# Substitutions in a minibinder against papillomavirus protein E6

Target, protein E6: MEDRFPRSLDDYCKVFQIDIFTLRLPCIFCGFFAGFEDLASFYIKRLSVIWRFNRPYVCCIKCVRHSAIVEREKYCQCSVKCSLLDAVVGKELKDIVIRCILCYGLLDYAEKIDACVSDRLVYLVRGHWRTECRNCVEK

Starting minibinder, 85 residues: NHKKTKPKLLYLTILNPKMIIFAIRVGGKEIEMTGRFGSEKDKNDFIRELKELASMGPMTHEEQLREFRKLLEKFHPRFLQGLAQ

A model of the two together, with the target as the first chain:
């Protein structure tokens, strides 16, 4: 069923017949219009449009990072070694959705393998698994 | 594949009224986890059920992991998604 409050940027652009290159949506946190780089990042990460009082919001790159850090500090439920995650979840690693704990980017399979080989912790934050992506991991 | 063993609680430390770190041998694996709870009561309830799981009789590794996952799912908070799924 087509929704008047689409949650993906793809669906938003389809429903309202808007070219993503001209799209102007405010960030829910800072209130400024998200730039093209912010929208591209939001799209690639498959983040969800937030609807408040029938108005659509996205999140800029800087506010996503700030939100991710605060969410980890306030809402981390547990942590476990990456090599044990498949046993804990009951799925193969490739099938476990993991987002970056700092930028919310989706981890690809190679990033998940690297986290396990590096013996990193994976955190459960608001019911979703988080660890560092290749762009945010420190050397 | 049908070999039956007992789960075993290896250690449990209360870090504060709402947080623990524990290790349990379950499904042939030694799983160490930290857990944070919404209340001291929820923490105490989890600890009680964790000990009950560790007192269960012999089960296959798959059965042990299923029981452990059921316990974890029972104590995961429910929440609405914001930016991420």
């Amino acid at each position: 069923m087509e929704d008047r409050f689409p949650r993906s940027l793809d669906d938003y652009c389809k429903v309202f017949q808007i070219d993503i290159f001209t799209l102007r949506l405010p960030c829910i946190f800072c209130g400024f219009f998200a730039g093209f780089e912010d929208l591209a990042s939001f799209y690639i990460k498959r983040l969800s449009v937030i609807w408040r009082f029938n108005r659509p919001y996205v999140c800029c790159i800087k506010c996503v990072r700030h939100s991710a850090i605060v969410e980890r500090e306030k809402y981390c439920q547990c942590s476990v070694k990456c090599s044990l995650l498949d046993a804990v979840v009951g799925k193969e690693l490739k099938d476990i959705v993991i987002r970056c704990i700092l930028c919310y980017g989706l981890l690809d399979y190679a990033e998940k393998i690297d986290a396990c080989v590096s013996d990193r912790l994976v955190y459960l934050v608001r019911g979703h698994w988080r660890t560092e992506c290749r762009n945010c991991v420190e050397k | 594949n049908h070999k039956k063993t007992k789960p075993k609680l290896l250690y449990l430390t209360i870090l504060n009224p709402k947080m623990i770190i524990f290790a349990i041998r379950v499904g042939g694996k030694e799983i160490e986890m930290t857990g944070r709870f919404g209340s001291e009561k929820d923490k105490n309830d989890f600890i009680r059920e964790l000990k009950e799981l560790a007192s269960m009789g012999p089960m296959t590794h798959e059965e042990q992991l299923r029981e452990f996952r059921k316990l974890l799912e029972k104590f995961h908070p429910r929440f609405l998604q914001g930016l991420a799924q």

The binder's third strand paired with the target strand spanning Q77 to V80. That binder strand and the binder's second helix also met the target helix bearing L84, A87 and V88, while the binder's C-terminal loop ran past target L124 to H128 and on to target S48.

All structures and binding outcomes here were computed, not measured. Residues belong to the binder unless labelled as the target's.

## 1. Positions 34 and 69

The first step changed T to V at position 34 and R to W at position 69. T34 had hydrogen-bonded to target S79, while R69 had bonded to the backbone of target A87 and rested against target V88 and G90. Predicted binding was much weaker than at the start, with no reliable pose. Lost polar contacts or tryptophan's bulk might have been responsible.

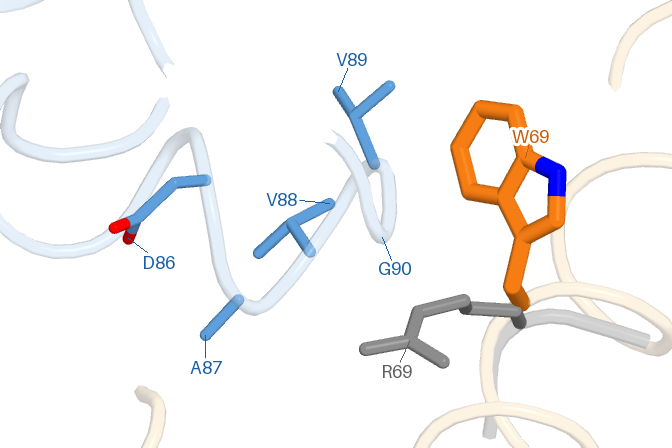
R to W at position 69 near target D86 to G90, with the old side chain gray, the new orange and target residues blue. Here and below, any dashes link polar atoms that lie close in one sampled model; only those that persist from model to model count as bonds in the text.

## 2. Positions 33 and 36

M to N at position 33 accompanied R to L at position 36. M33 had lain against target C78 and V80, and R36 had bonded to the target backbone at K74, C76 and Q77. Computed binding went down sharply, leaving the placement uncertain. Asparagine probably suited the nonpolar patch poorly, and leucine's side chain offered no hydrogen bonds.

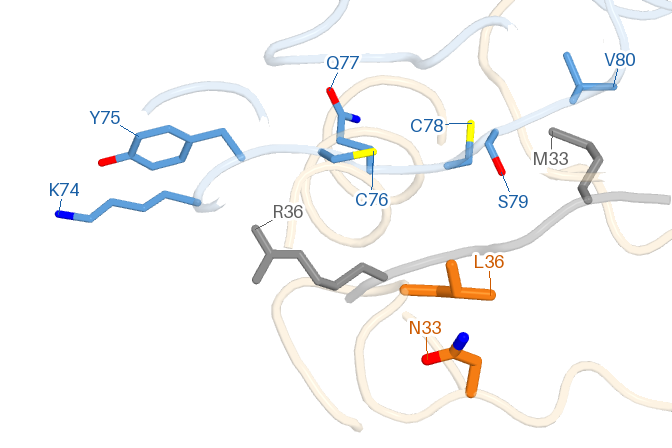
M to N at position 33 and R to L at position 36, overlaid on the earlier pose beside target K74 to V80.

## 3. Position 81

Q to E at position 81 replaced a loop residue hydrogen-bonded to target H128. Predicted binding was stronger, and the substitution was kept. E81 only grazed target R126, and L83 lost contact with target I50. A negative charge may have suited this basic neighbourhood, though no direct contact explained the gain.

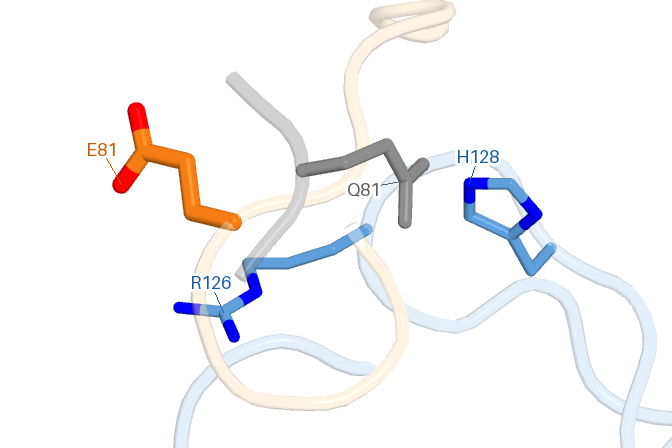
Q to E at position 81, with target R126 and H128.

## 4. Position 69

R to M at position 69 altered the helix residue facing target A87, V88 and G90. Computed binding fell far below the best design so far, and no dependable pose emerged. Methionine, like tryptophan earlier, lacked the guanidinium group, suggesting that its charge or its bond to the target backbone mattered.

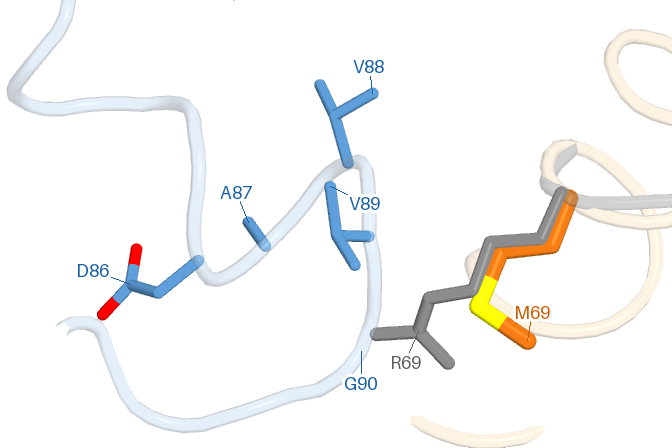
R to M at position 69, overlaid on the earlier pose near target D86 to G90.

## 5. Position 31

I to V at position 31 shortened a strand side chain nestled against target L84 and V88. Predicted binding was much weaker, and the binder could not be placed confidently. This hydrophobic contact apparently needed isoleucine's extra reach.

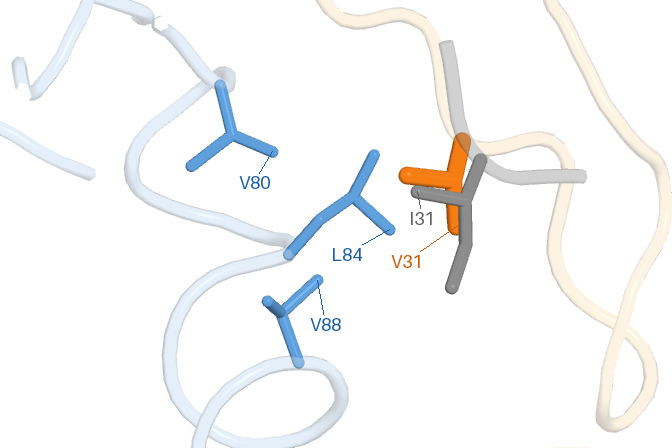
I to V at position 31, with target V80, L84 and V88.

## 6. Positions 34 and 36

This step combined T to H at position 34 with R to L at position 36. T34 had bonded to target S79, and R36 to the target backbone at E73 and Q77. Computed binding went down steeply, without a trustworthy pose. Losing arginine's side-chain hydrogen bonding was a plausible cause, but histidine could have contributed.

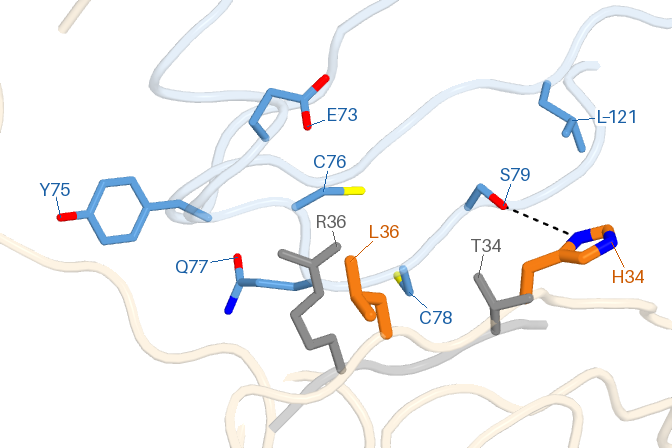
T to H at position 34 and R to L at position 36, near target E73, Q77 and S79.

## 7. Positions 78 and 79

R to G at position 78 and F to A at position 79 trimmed the loop. R78 had only brushed target G127 and H128, and F79 target R126 and H128. Predicted binding was much stronger, and both substitutions were carried forward.

G78 made only glancing contacts, but A79's backbone bonded to target W129. H76 gained a bond to the backbone of target Q77, and E81 a salt bridge with target K91. Meanwhile, I31 left target L84, and T34 kept only its backbone pairing. Shedding bulky, loosely engaged side chains may have let the loop settle closer.

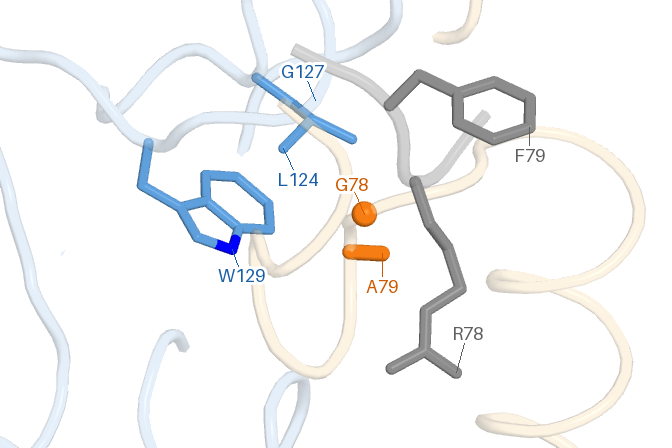
R to G at position 78 and F to A at position 79, with the old binder overlaid on the new pose near target L124, G127 and W129.

## 8. Positions 32 and 79

E to K at position 32 came with A to T at position 79. E32 had skimmed target S79, V80 and L84, while A79 had bonded to target W129. Computed binding dropped heavily, and the pose was unresolved. Either the charge reversal or crowding by the branched threonine could have been the cause.

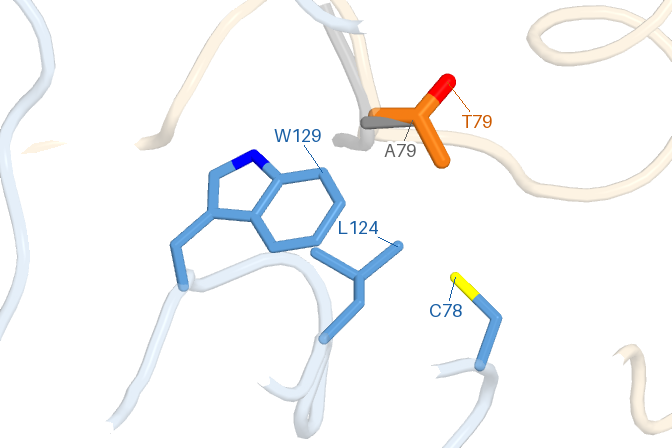
A to T at position 79, with target C78, L124 and W129.

## 9. Positions 32 and 36

E to M at position 32 was paired with R to P at position 36. E32 had touched the target lightly, whereas R36 had bonded to the target backbone at E73, K74 and Q77. Predicted binding was far weaker, with no reliable placement. Proline lacks a backbone NH and may have disrupted the strand pairing.

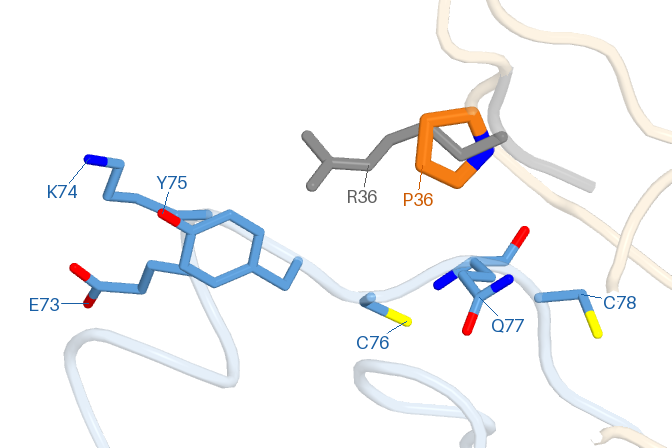
R to P at position 36, beside target E73 to C78.

## 10. Positions 36 and 81

R to L at position 36 and E to W at position 81 replaced that same backbone-binding arginine and the salt-bridge partner of target K91. Computed binding went down greatly, leaving no credible pose. Every variant lacking R36 had fared similarly, which implicated it, although it was never changed alone.

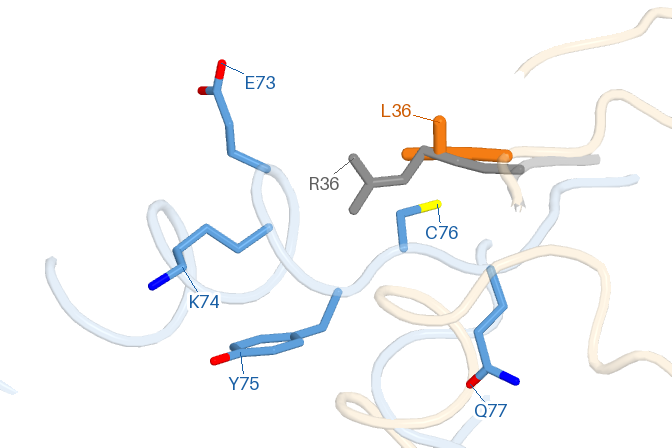
R to L at position 36, overlaid on the earlier pose beside target E73 to Q77.

## 11. Positions 33 and 77

Next came M to Y at position 33 and P to Q at position 77. M33 had covered target C78 and V80, and P77's backbone had bonded to target Q77. Predicted binding was weaker. Y33 retained only target C78, and the new glutamine made faint contacts, although I31 regained target L84. A rigid ring perhaps fitted less well than flexible methionine, but the lost loop bond could also have mattered.

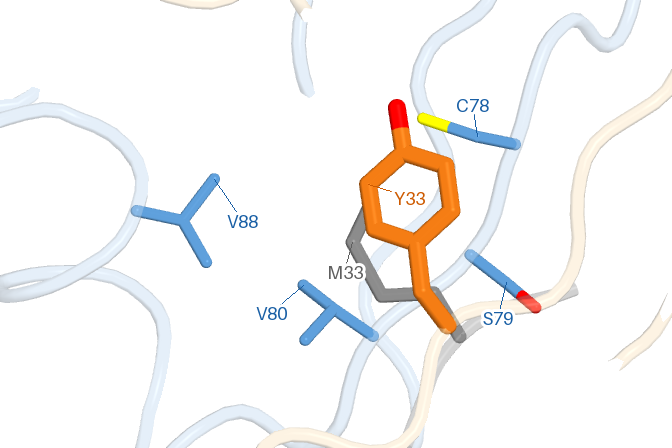
M to Y at position 33, with target C78, S79, V80 and V88.

## 12. Positions 77 and 78

P to Y at position 77 was joined by G to N at position 78. P77 had bonded to target Q77, and G78 had grazed target L124, G127 and W129. Computed binding fell sharply. Y77 merely brushed target Q77, N78 found no lasting partner, and H76 lost its hold on target Q77. Despite added contacts along the binder strand, the loop may have needed a conformation favored by glycine.

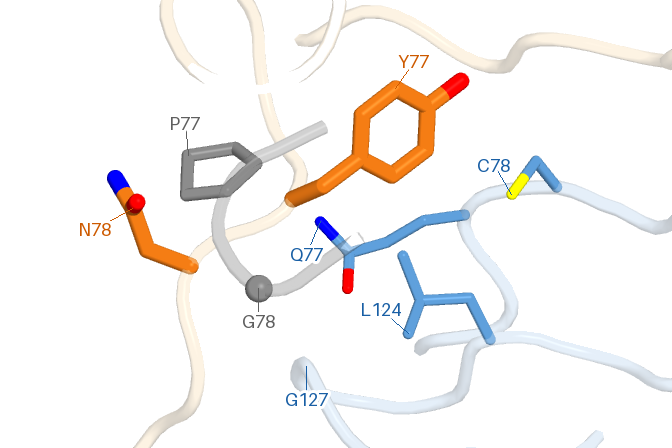
P to Y at position 77 and G to N at position 78, near target Q77, C78, L124 and G127.

## 13. Positions 29 and 34

The substitutions were K to N at position 29, which had touched target A87, and T to Q at position 34, which had paired with target S79. Predicted binding was about the same, and neither was kept. N29 made only slight contact, while Q34 preserved the backbone pairing, suggesting that neither original side chain was essential here.

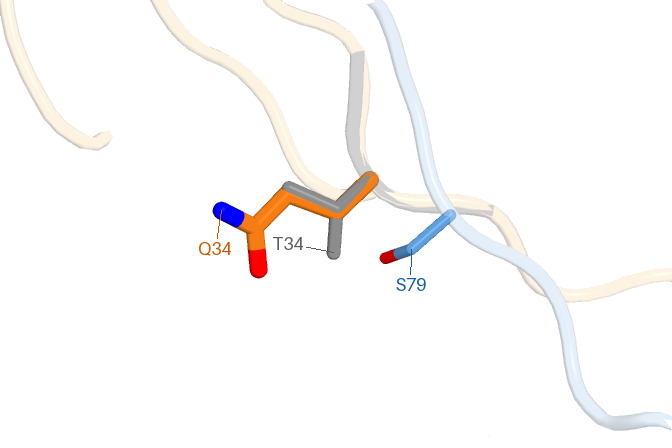
T to Q at position 34, with target S79.

## 14. Positions 76 and 77

H to F at position 76 accompanied P to R at position 77. Both old residues had hydrogen-bonded to target Q77, and H76 had also leaned on target Q77 and C78. Computed binding went up, making this the best design so far.

F76 lay against target Q77, C78 and L124, whereas R77 scarcely engaged. K29 and I31 regained target L84, A79's backbone bond moved from target W129 to R126, and E81 exchanged target K91 for R7. Phenylalanine plausibly suited the largely nonpolar patch, although its effect was not isolated.

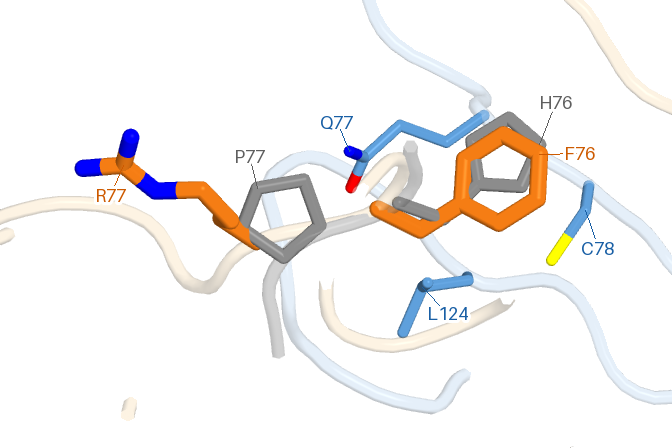
H to F at position 76 and P to R at position 77, with target Q77, C78 and L124.

## 15. Positions 72 and 83

This step made L to V at position 72 and L to M at position 83. L72 had grazed target V88, while L83 had sat among target F42, I50, C59 and Y104 and paired with the backbone of target S48. Computed binding was essentially unchanged, and both leucines stayed. V72 remained peripheral, and M83 kept most contacts, trading target F42 for V64. Similar hydrophobic side chains seemed interchangeable here.

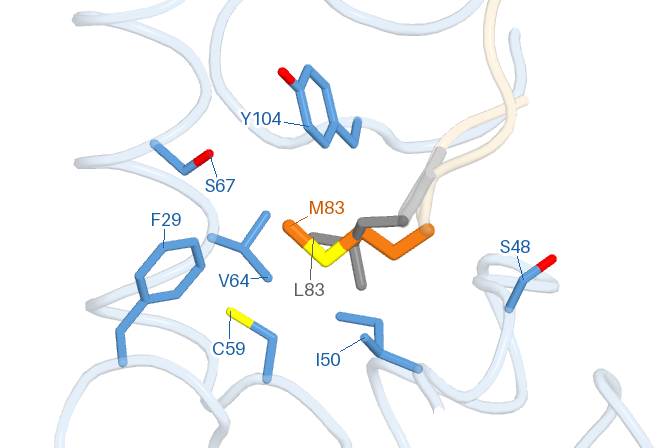
L to M at position 83, among target S48, I50, C59, V64 and Y104.

## 16. Positions 77 and 83

R to P at position 77 and L to K at position 83 replaced a light contact with target Q77 and G127 and the hydrophobic contact around target I50. Predicted binding held roughly level, and neither was retained. K83 had no steady partner, but P77 bonded to target Q77, A79 to target W129, and E81 to target K91. This return to the earlier loop contacts may have offset the loss.

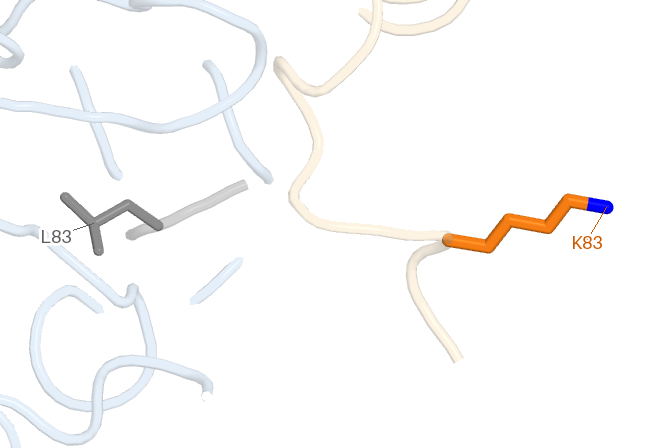
L to K at position 83, with the old binder overlaid on the new pose and no target residue close enough to draw.

## 17. Positions 31 and 76

I to F at position 31 was combined with F to Q at position 76. I31 had contacted target L84 and V88, and F76 target Q77, C78 and L124. Predicted binding was far weaker, with no secure pose. The ring may have been too large at position 31, or glutamine too polar at position 76.

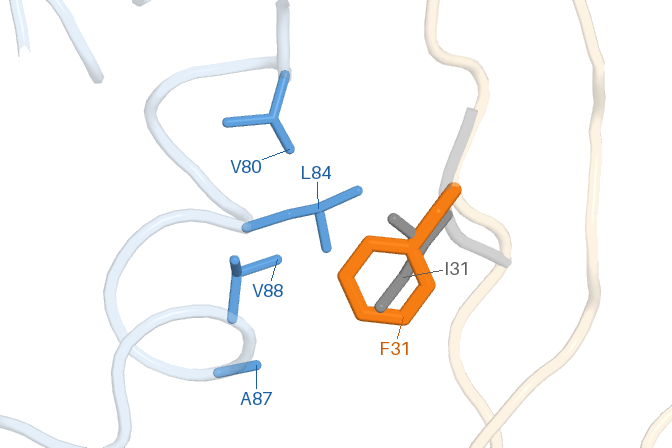
I to F at position 31, with target V80, L84, A87 and V88.

## What the predictions favored

The best design overall came from step 14: NHKKTKPKLLYLTILNPKMIIFAIRVGGKEIEMTGRFGSEKDKNDFIRELKELASMGPMTHEEQLREFRKLLEKFFRGALEGLAQ

It carried F76, R77, G78, A79 and E81, and its predicted binding was much stronger than the start's, with a confidently modelled interface.

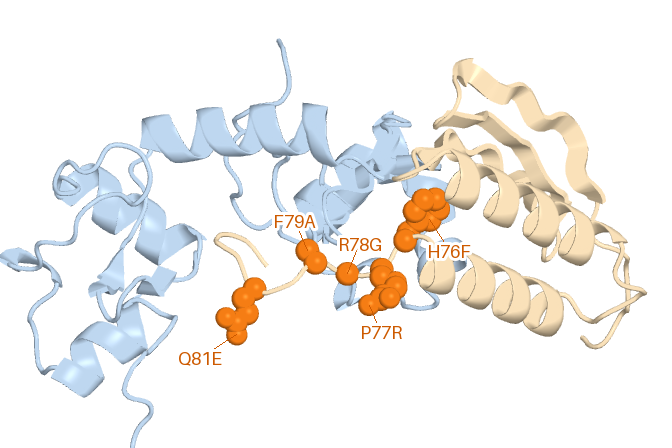
The final complex, with the target pale blue, the binder pale orange and side chains differing from the start as orange spheres.

The predictions favored a binder strand paired with target Q77 and S79, with isoleucine at position 31 and methionine at position 33 covering the adjacent nonpolar surface. Arginines at positions 36 and 69 bonded to the target backbone on either side. The evidence was most direct for I31 and R69, each changed alone.

In the loop, they favored an acidic residue at position 81 and, judging from paired substitutions, a nonpolar ring at 76 and small residues at 78 and 79. Positions 29, 34, 72 and 83 tolerated some variation. The changes to avoid were resizing I31, replacing R36 or R69, putting polar residues at position 33, and restoring bulk at positions 78 and 79.